Designing a nanobody against a Chryseobacterium plasmid stabilization protein

How can a binder cover aromatic rings that lie among long, positively charged side chains? Rings offer nonpolar surface, while lysine and arginine combine greasy stems with tips that need water or a polar partner. This site on a plasmid stabilization system protein from the Chryseobacterium group presents both, across strands and loops. Every structure and binding outcome here comes from computation, with nothing measured.

Target sequence: MGCKAIISPVAKFNVREAVAYYKKVASLKVAQNFVKDYELTLQTILRSPFFQIYYKDFRGLPFKKYPYVIFYQIDEEQKLIYVKGVFHGRQNTSKRPV

Starting nanobody: QVQLAESGGGLVQAGGSLRLSCAASGRTDGIMIMGWFRQAPGKERDFVAGIFVQGGITYYADSVKGRFTITRDNYKNTLYLQMDSLKPEDTAVYYCKGIEYLEDTRKLVPVWGQGTLVTVSS

This is the structural model for those sequences.
């Protein structure tokens, strides 16, 4: 049943930048909790990927704790999930809640 | 609330060009995706083009690829659709759509404009 994730270079960069941000403005623990929230959100997608379609065949799933969203596409034939971006819900990131 | 207002529709001859605009107002910093849809008479609303606000990744319906270009002005919070090589089949009401992140509920919700009519005559 499981799908496999393909994480784009953009999405990898998005995650690295978020981790660096939380390490800098908060703590290592806050950054570690961000990674846990990311991993749990991705696991939810891989187990049950058919969440709401927003544009064409793009879907998005918000994190549970942090104000981020994973945007992805599905290749049903190959059982692949293409993670296209991991974006903060607000365009201005100068003040981010924990 | 976010509000979307389209403009730039009109009558144009086949082979011609039009540029549509969609101005976003209100609390626009939560808009994560913007795009264009169209509805021809008697048909359902179809996807035309979309853009991720962060990173600028664009995507298009196959029927408009190579003829239409979506862009966004970050400073004006305005989405554009440049439509070239127009065909009678492009006749429709064009709608701007945004996907807004609601931080309080951690949900994504759609917002639609009211539409602008494009008529392409042969």
């Amino acid at each position: 049943m499981g799908c496999k994730a393909i994480i784009s270079p953009v999405a990898k960069f998005n995650v690295r930048e978020a981790v660096a941000y939380y390490k800098k403005v908060a703590s290592l623990k806050v950054a570690q909790n961000f990674v846990k929230d990311y991993e749990l959100t991705l696991q939810t997608i891989l187990r049950s990927p058919f969440f709401q379609i927003y544009y064409k065949d793009f879907r998005g799933l918000p994190f549970k704790k942090y104000p981020y969203v994973i945007f992805y596409q599905i290749d049903e034939e190959q059982k692949l999930i293409y993670v296209k971006g991991v974006f903060h819900g607000r365009q201005n990131t100068s003040k981010r809640p924990v | 609330q976010v509000q979307l207002a389209e403009s730039g529709g009109g009558l144009v001859q086949a082979g011609g060009s039009l540029r549509l605009s969609c101005a976003a107002s209100g609390r626009t910093d939560g808009i994560m995706i913007m795009g264009w849809f169209r509805q021809a008479p008697g048909k359902e609303r179809d996807f035309v083009a979309g853009i991720f606000v962060q990173g600028g990744i664009t995507y298009y319906a196959d029927s408009v690829k190579g003829r239409f270009t979506i862009t966004r002005d970050n400073y004006k919070n305005t989405l554009y659709l440049q439509m070239d090589s127009l065909k009678p089949e492009d006749t429709a009401v064009y709608y701007c759509k945004g996907i807004e992140y609601l931080e309080d509920t951690r949900k994504l919700v759609p917002v639609w404009g009211q539409g602008t009519l494009v008529t392409v005559s042969s």

Numbering runs sequentially along each chain, without an antibody scheme, and residues are the nanobody's unless assigned to the target. Each mutant is compared with the parent sequence, the best design so far.

1. Problem: What do D29G in CDR1 and I99L in CDR3 do together? Solution: They are predicted to be neutral and are not kept. Gly29 retains the backbone hydrogen bond to target Gln91, but Asp29's salt bridge to target Arg90 disappears, as does Glu103's. Leu99 trades target Tyr55 for Phe71. The bridges may be dispensable here, or their loss offset.

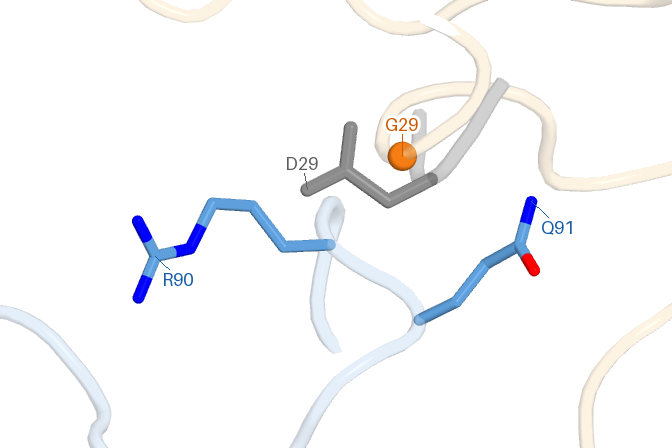
D29G near target Arg90 and Gln91, with the old side chain gray, the new orange and target residues blue. Each close-up shows one of several predicted models, with close polar atoms joined by dashes; the text follows the consensus of the predictions, so the two can differ.

2. Problem: How does G30Y in CDR1 fare? Solution: It outperforms in silico and becomes the parent sequence. Glycine only grazes target Gly89, whereas tyrosine lies against target Arg90. Pairing a ring with arginine plausibly outweighs losing Glu103's salt bridge and the backbone hydrogen bonds from Thr28 and Ile31 to target Gln91.

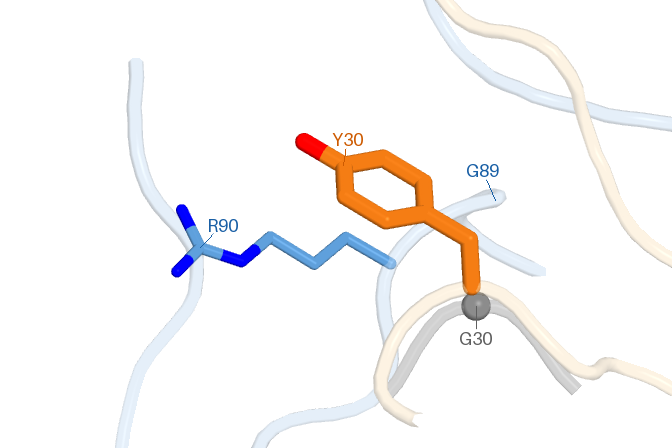
G30Y beside target Gly89 and Arg90.

3. Problem: What follows from M32N in CDR1? Solution: The modelled interaction gets much weaker, so Met32 stays. Methionine spans target Val69, Phe71, Phe87 and Gly89. Asparagine hydrogen-bonds to that glycine's backbone but loses the valine and Phe87, apparently a poor exchange on so nonpolar a patch.

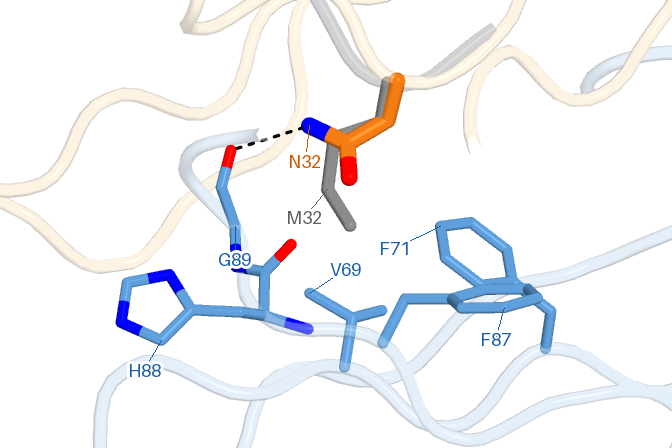
M32N among target Val69, Phe71, Phe87 and Gly89.

4. Problem: What happens with D29H in CDR1 and R106F in CDR3? Solution: Predicted affinity is far lower, and both are dropped. His29 gives up the salt bridge to target Arg90. Phe106 still touches target Lys64 and Lys65 but cannot make arginine's hydrogen bonds to their backbone. Either edit could be responsible.

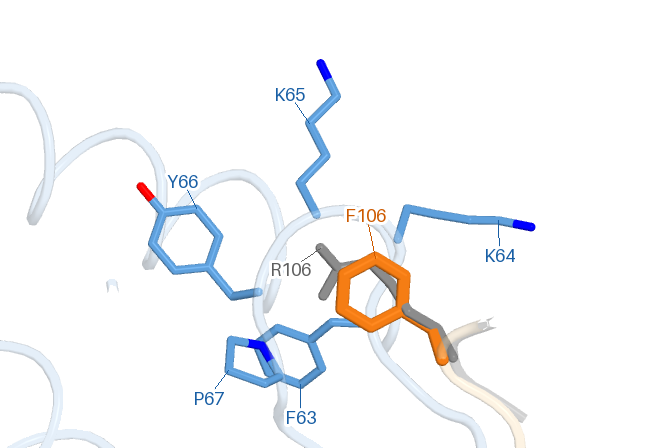
R106F beside target Lys64 and Lys65.

5. Problem: How do Y59R in CDR2 and R106T in CDR3 compare? Solution: This mutant underperforms badly in silico and is discarded. Arg59 adds contact with target Tyr55, but short Thr106 lets go of target Lys65 and only skims Lys64, which may matter more. Asp29's salt bridge and backbone hydrogen bonds to target Tyr55 also vanish.

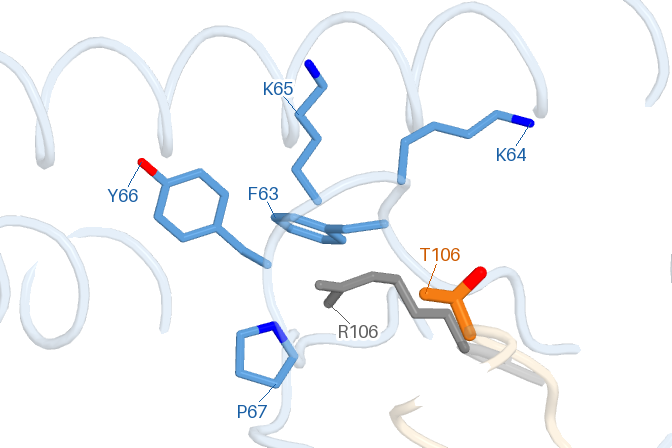
R106T near target Lys64 and Lys65.

6. Problem: What comes of F52L in CDR2 with L108N in CDR3? Solution: The pair is predicted to be highly damaging and is rejected. The mutant cannot be placed reliably, so its contacts are unknown. In the parent sequence, Phe52 meets target Phe58, Phe71 and Phe87, while Leu108 covers target Tyr54, Val69 and Phe71. Shrinking one and making the other polar may undermine this hydrophobic core.

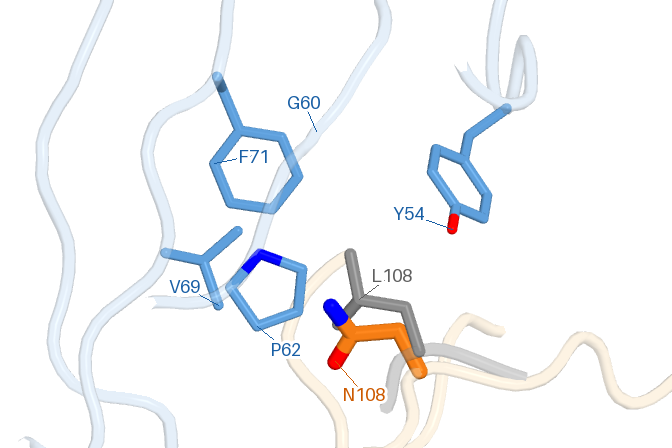
L108N overlaid on the parent sequence's pose, near target Tyr54, Val69 and Phe71.

7. Problem: How do Y59H in CDR2 and R106L in CDR3 fare? Solution: Predicted affinity is higher, and both enter the parent sequence. His59 keeps contact with target Phe58 and hydrogen-bonds to target Tyr55, although Gly35 and Lys97 lose their backbone bonds to that tyrosine. Leu106 rests against target Lys64 and Lys65 without arginine's hydrogen bonds or its potentially repulsive charge. The credit cannot be divided.

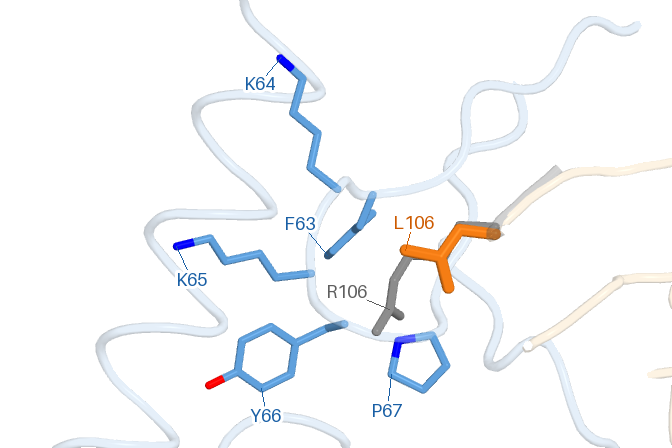
R106L beside target Lys64 and Lys65.

8. Problem: What does I33L in CDR1 do? Solution: It is predicted to be tolerated, without gain, so the parent sequence stands. Both isomers touch target Tyr55 and Phe71, suggesting that branching matters little here.

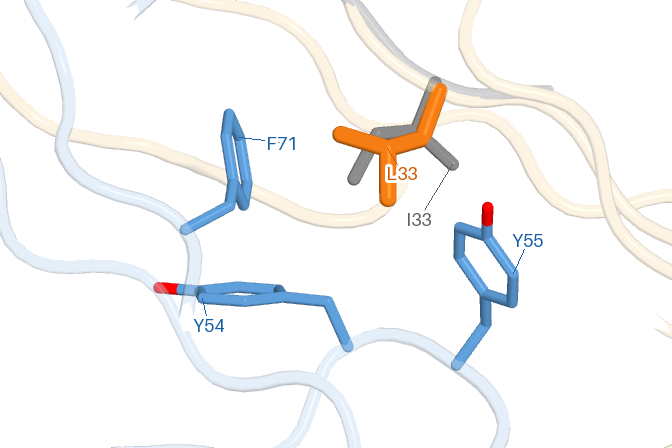
I33L near target Tyr55 and Phe71.

9. Problem: What follows from Y30A in CDR1 and L106G in CDR3? Solution: The modelled interaction weakens sharply, and neither is kept. Ala30 loses target Arg90, and Gly106 loses target Lys64 and Lys65. Glu103's restored salt bridge seemingly cannot make up for uncovering these basic side chains.

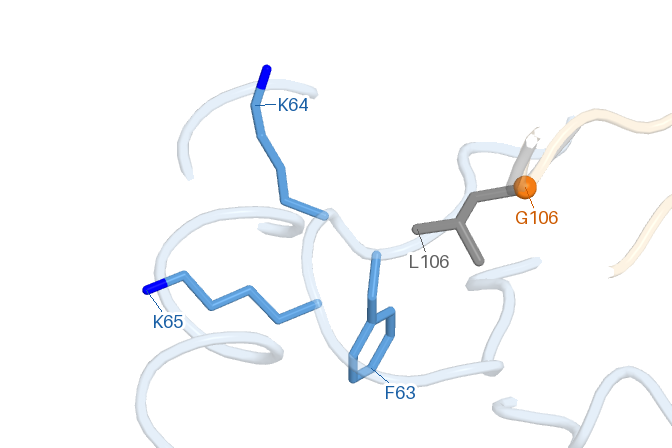
L106G near target Lys64 and Lys65.

10. Problem: What about Y30G in CDR1 with L102Q in CDR3? Solution: The mutant is set aside, as predicted affinity is much lower. Gly30 forfeits target Arg90, although backbone hydrogen bonds to target Gln91 return. Neither residue at 102 holds a lasting target contact, so the missing ring is the likelier cause, consistent with mutant 2.

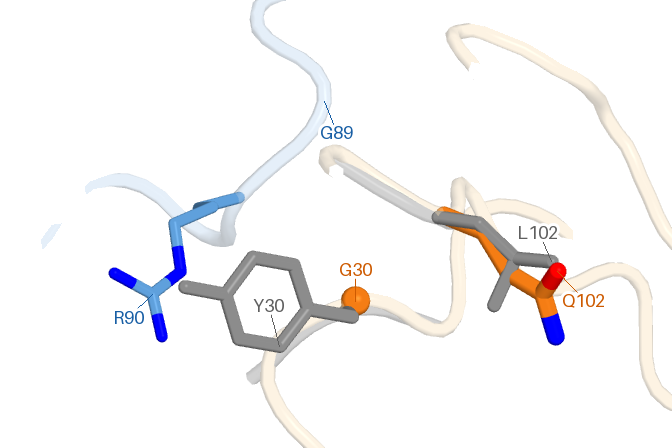
Y30G and L102Q, with target Gly89 and Arg90.

11. Problem: How do Q54G and H59Y, both in CDR2, fare? Solution: They are predicted to be strongly deleterious and are dropped. Gly54 exchanges contact with target Phe87 for a backbone hydrogen bond to target Gln91. Tyr59 keeps target Phe58 but loses Tyr55, from which Phe52 also withdraws. Reduced cover on either ring could contribute.

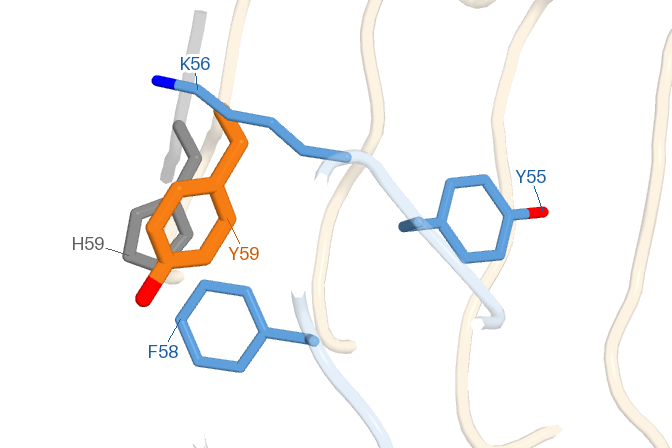
H59Y near target Tyr55 and Phe58.

12. Problem: What do Y101I and L108H do in CDR3? Solution: The mutant underperforms by a wide margin in silico, with no trustworthy binding geometry, and is discarded. In the parent sequence, Tyr101 covers target Pro67, Val69 and Gly89, and Leu108 shares the valine. Losing the broad ring or introducing polar histidine might disrupt this patch.

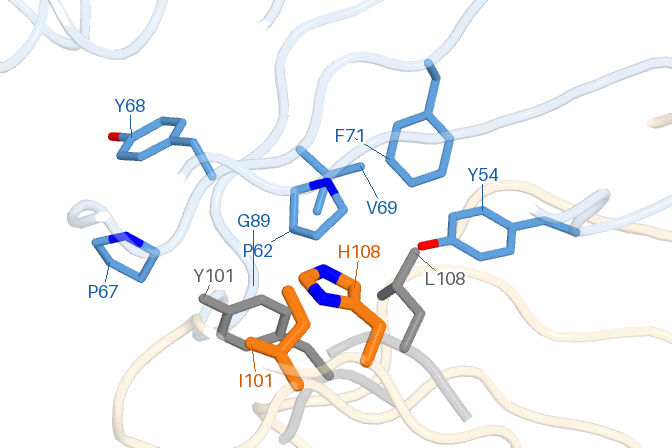
L108H and Y101I near target Tyr54, Pro67, Val69 and Phe71.

13. Problem: What comes of I33S in CDR1 and V53H in CDR2? Solution: The modelled interaction gets weaker, leaving the parent sequence unchanged. His53 touches target Gln91 as valine does, but small, polar Ser33 loses target Phe71, and His59's hydrogen bond disappears. New hydrogen bonds from Gln54 to target His88 and Gln91 apparently fail to compensate.

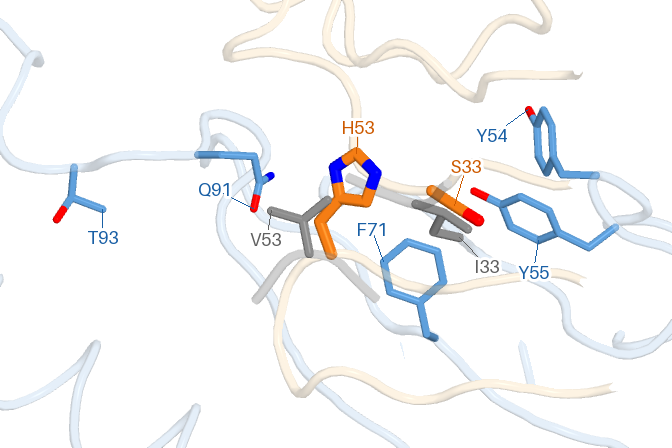
I33S and V53H with target Tyr55, Phe71 and Gln91.

14. Problem: How does I33L in CDR1 fare alongside I57D in CDR2? Solution: The combination is predicted to be beneficial and becomes the parent sequence. Leu33 preserves isoleucine's contacts. Ile57 only brushes target Tyr55, whereas Asp57 forms a salt bridge with target Lys84. Since I33L alone is neutral, this charge pair probably supplies the gain.

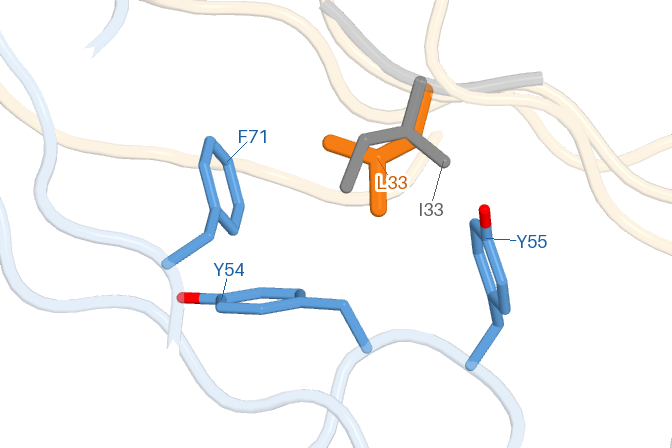
I33L near target Tyr55 and Phe71.

15. Problem: What happens with I31T and M34V in CDR1? Solution: Predicted affinity falls steeply, the mutant's placement is uncertain, and both are rejected. Ile31 and Met34 scarcely reach target Gln91 and Tyr55, respectively, so contacts do not explain this. They might instead support the nanobody's own structure.

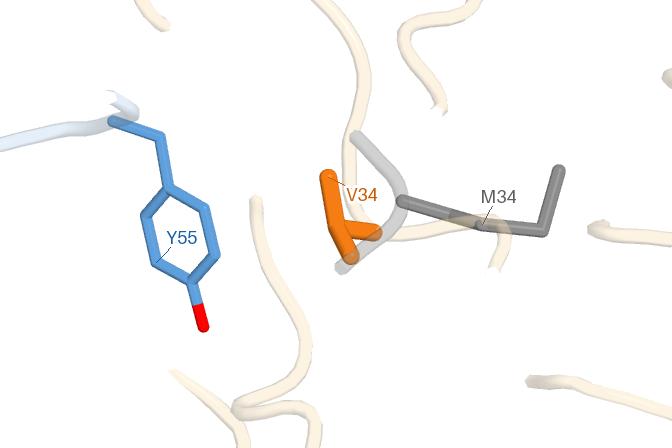
M34V overlaid on the parent sequence's pose, near target Tyr55.

16. Problem: What follows from F52I in CDR2 and L108M in CDR3? Solution: The mutant underperforms in silico and is not kept. Met108 retains leucine's partners and adds target Gly60 and Pro62. Ile52 keeps target Phe58 and Phe87 but loses Tyr55, Phe71 and Lys84, making the missing ring the more plausible cause.

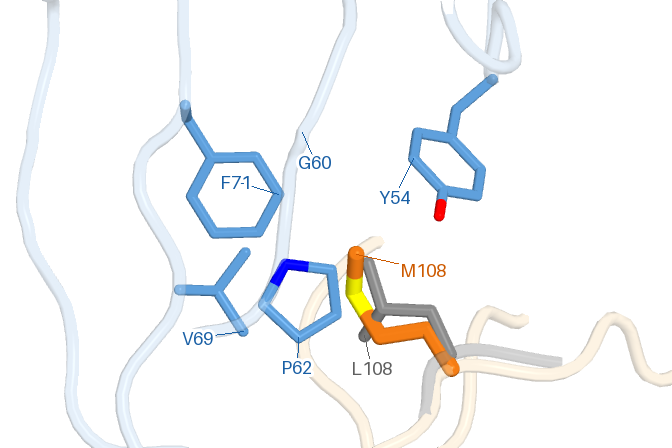
L108M among target Tyr54, Pro62, Val69 and Phe71.

17. Problem: What do Y30G in CDR1 and F52Y in CDR2 do? Solution: They are predicted to be very damaging and are dropped. Gly30 again leaves target Arg90 largely uncovered. Tyr52 hydrogen-bonds to the backbone of target Tyr72 but loses target Tyr55, Lys84 and Phe87. The hydroxyl may redirect the ring, though Y30G obscures its separate effect.

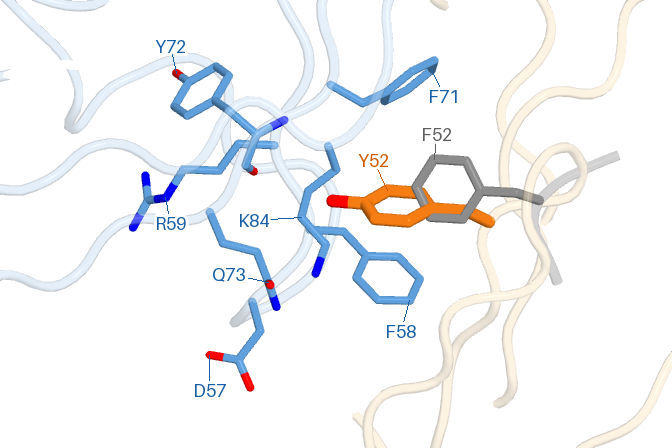
F52Y near target Phe58, Phe71, Tyr72 and Lys84.

18. Problem: How do D29W in CDR1 and Q54H in CDR2 fare? Solution: The modelled interaction becomes far weaker, and neither is kept. Trp29 lies against target Arg90 in place of a salt bridge. His54 still touches target Phe87, but Phe52 loses that ring and Asp57 loses its bridge to target Lys84. These combined losses may account for the decline.

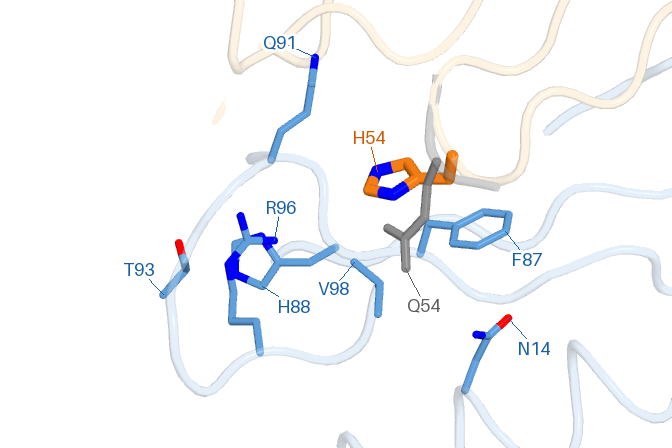
Q54H near target Phe87, His88 and Gln91.

The best design overall is mutant 14, carrying G30Y, I33L, I57D, Y59H and R106L. Its interface is modelled with confidence, and its predicted affinity is far higher than the starting nanobody's.

Final sequence: QVQLAESGGGLVQAGGSLRLSCAASGRTDYIMLMGWFRQAPGKERDFVAGIFVQGGDTHYADSVKGRFTITRDNYKNTLYLQMDSLKPEDTAVYYCKGIEYLEDTLKLVPVWGQGTLVTVSS

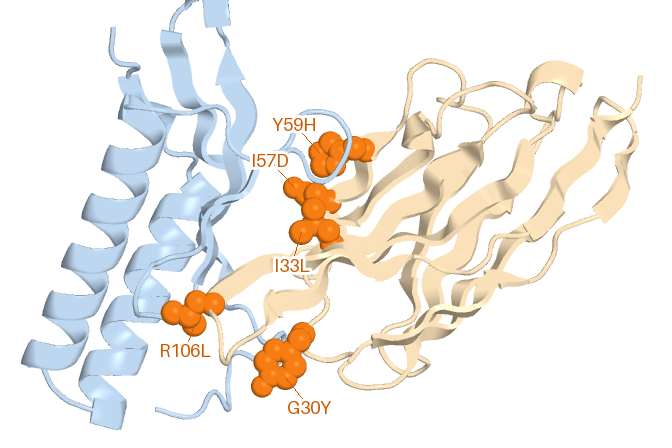
The final complex, with the target pale blue, the binder pale orange and side chains that differ from the start as orange spheres.

What does this target want? The predictions favor nonpolar cover over its Tyr54, Tyr55, Phe58, Val69, Phe71 and Phe87. The nanobody supplies this through Met32, leucine or isoleucine at 33, Phe52, Tyr101 and Leu108, aided by framework Phe37 and Phe47. Around that core, they favor Tyr30 against target Arg90, Asp57 paired with target Lys84, and the combination of His59 bonding to target Tyr55 with Leu106 along target Lys65.

The predictions discourage polar replacements at 32, 33 and 108, stripping the side chains at 30 and 106, and replacing Phe52, although most of this evidence comes from paired edits. In these models, an extra hydrogen bond seldom repays lost nonpolar contact.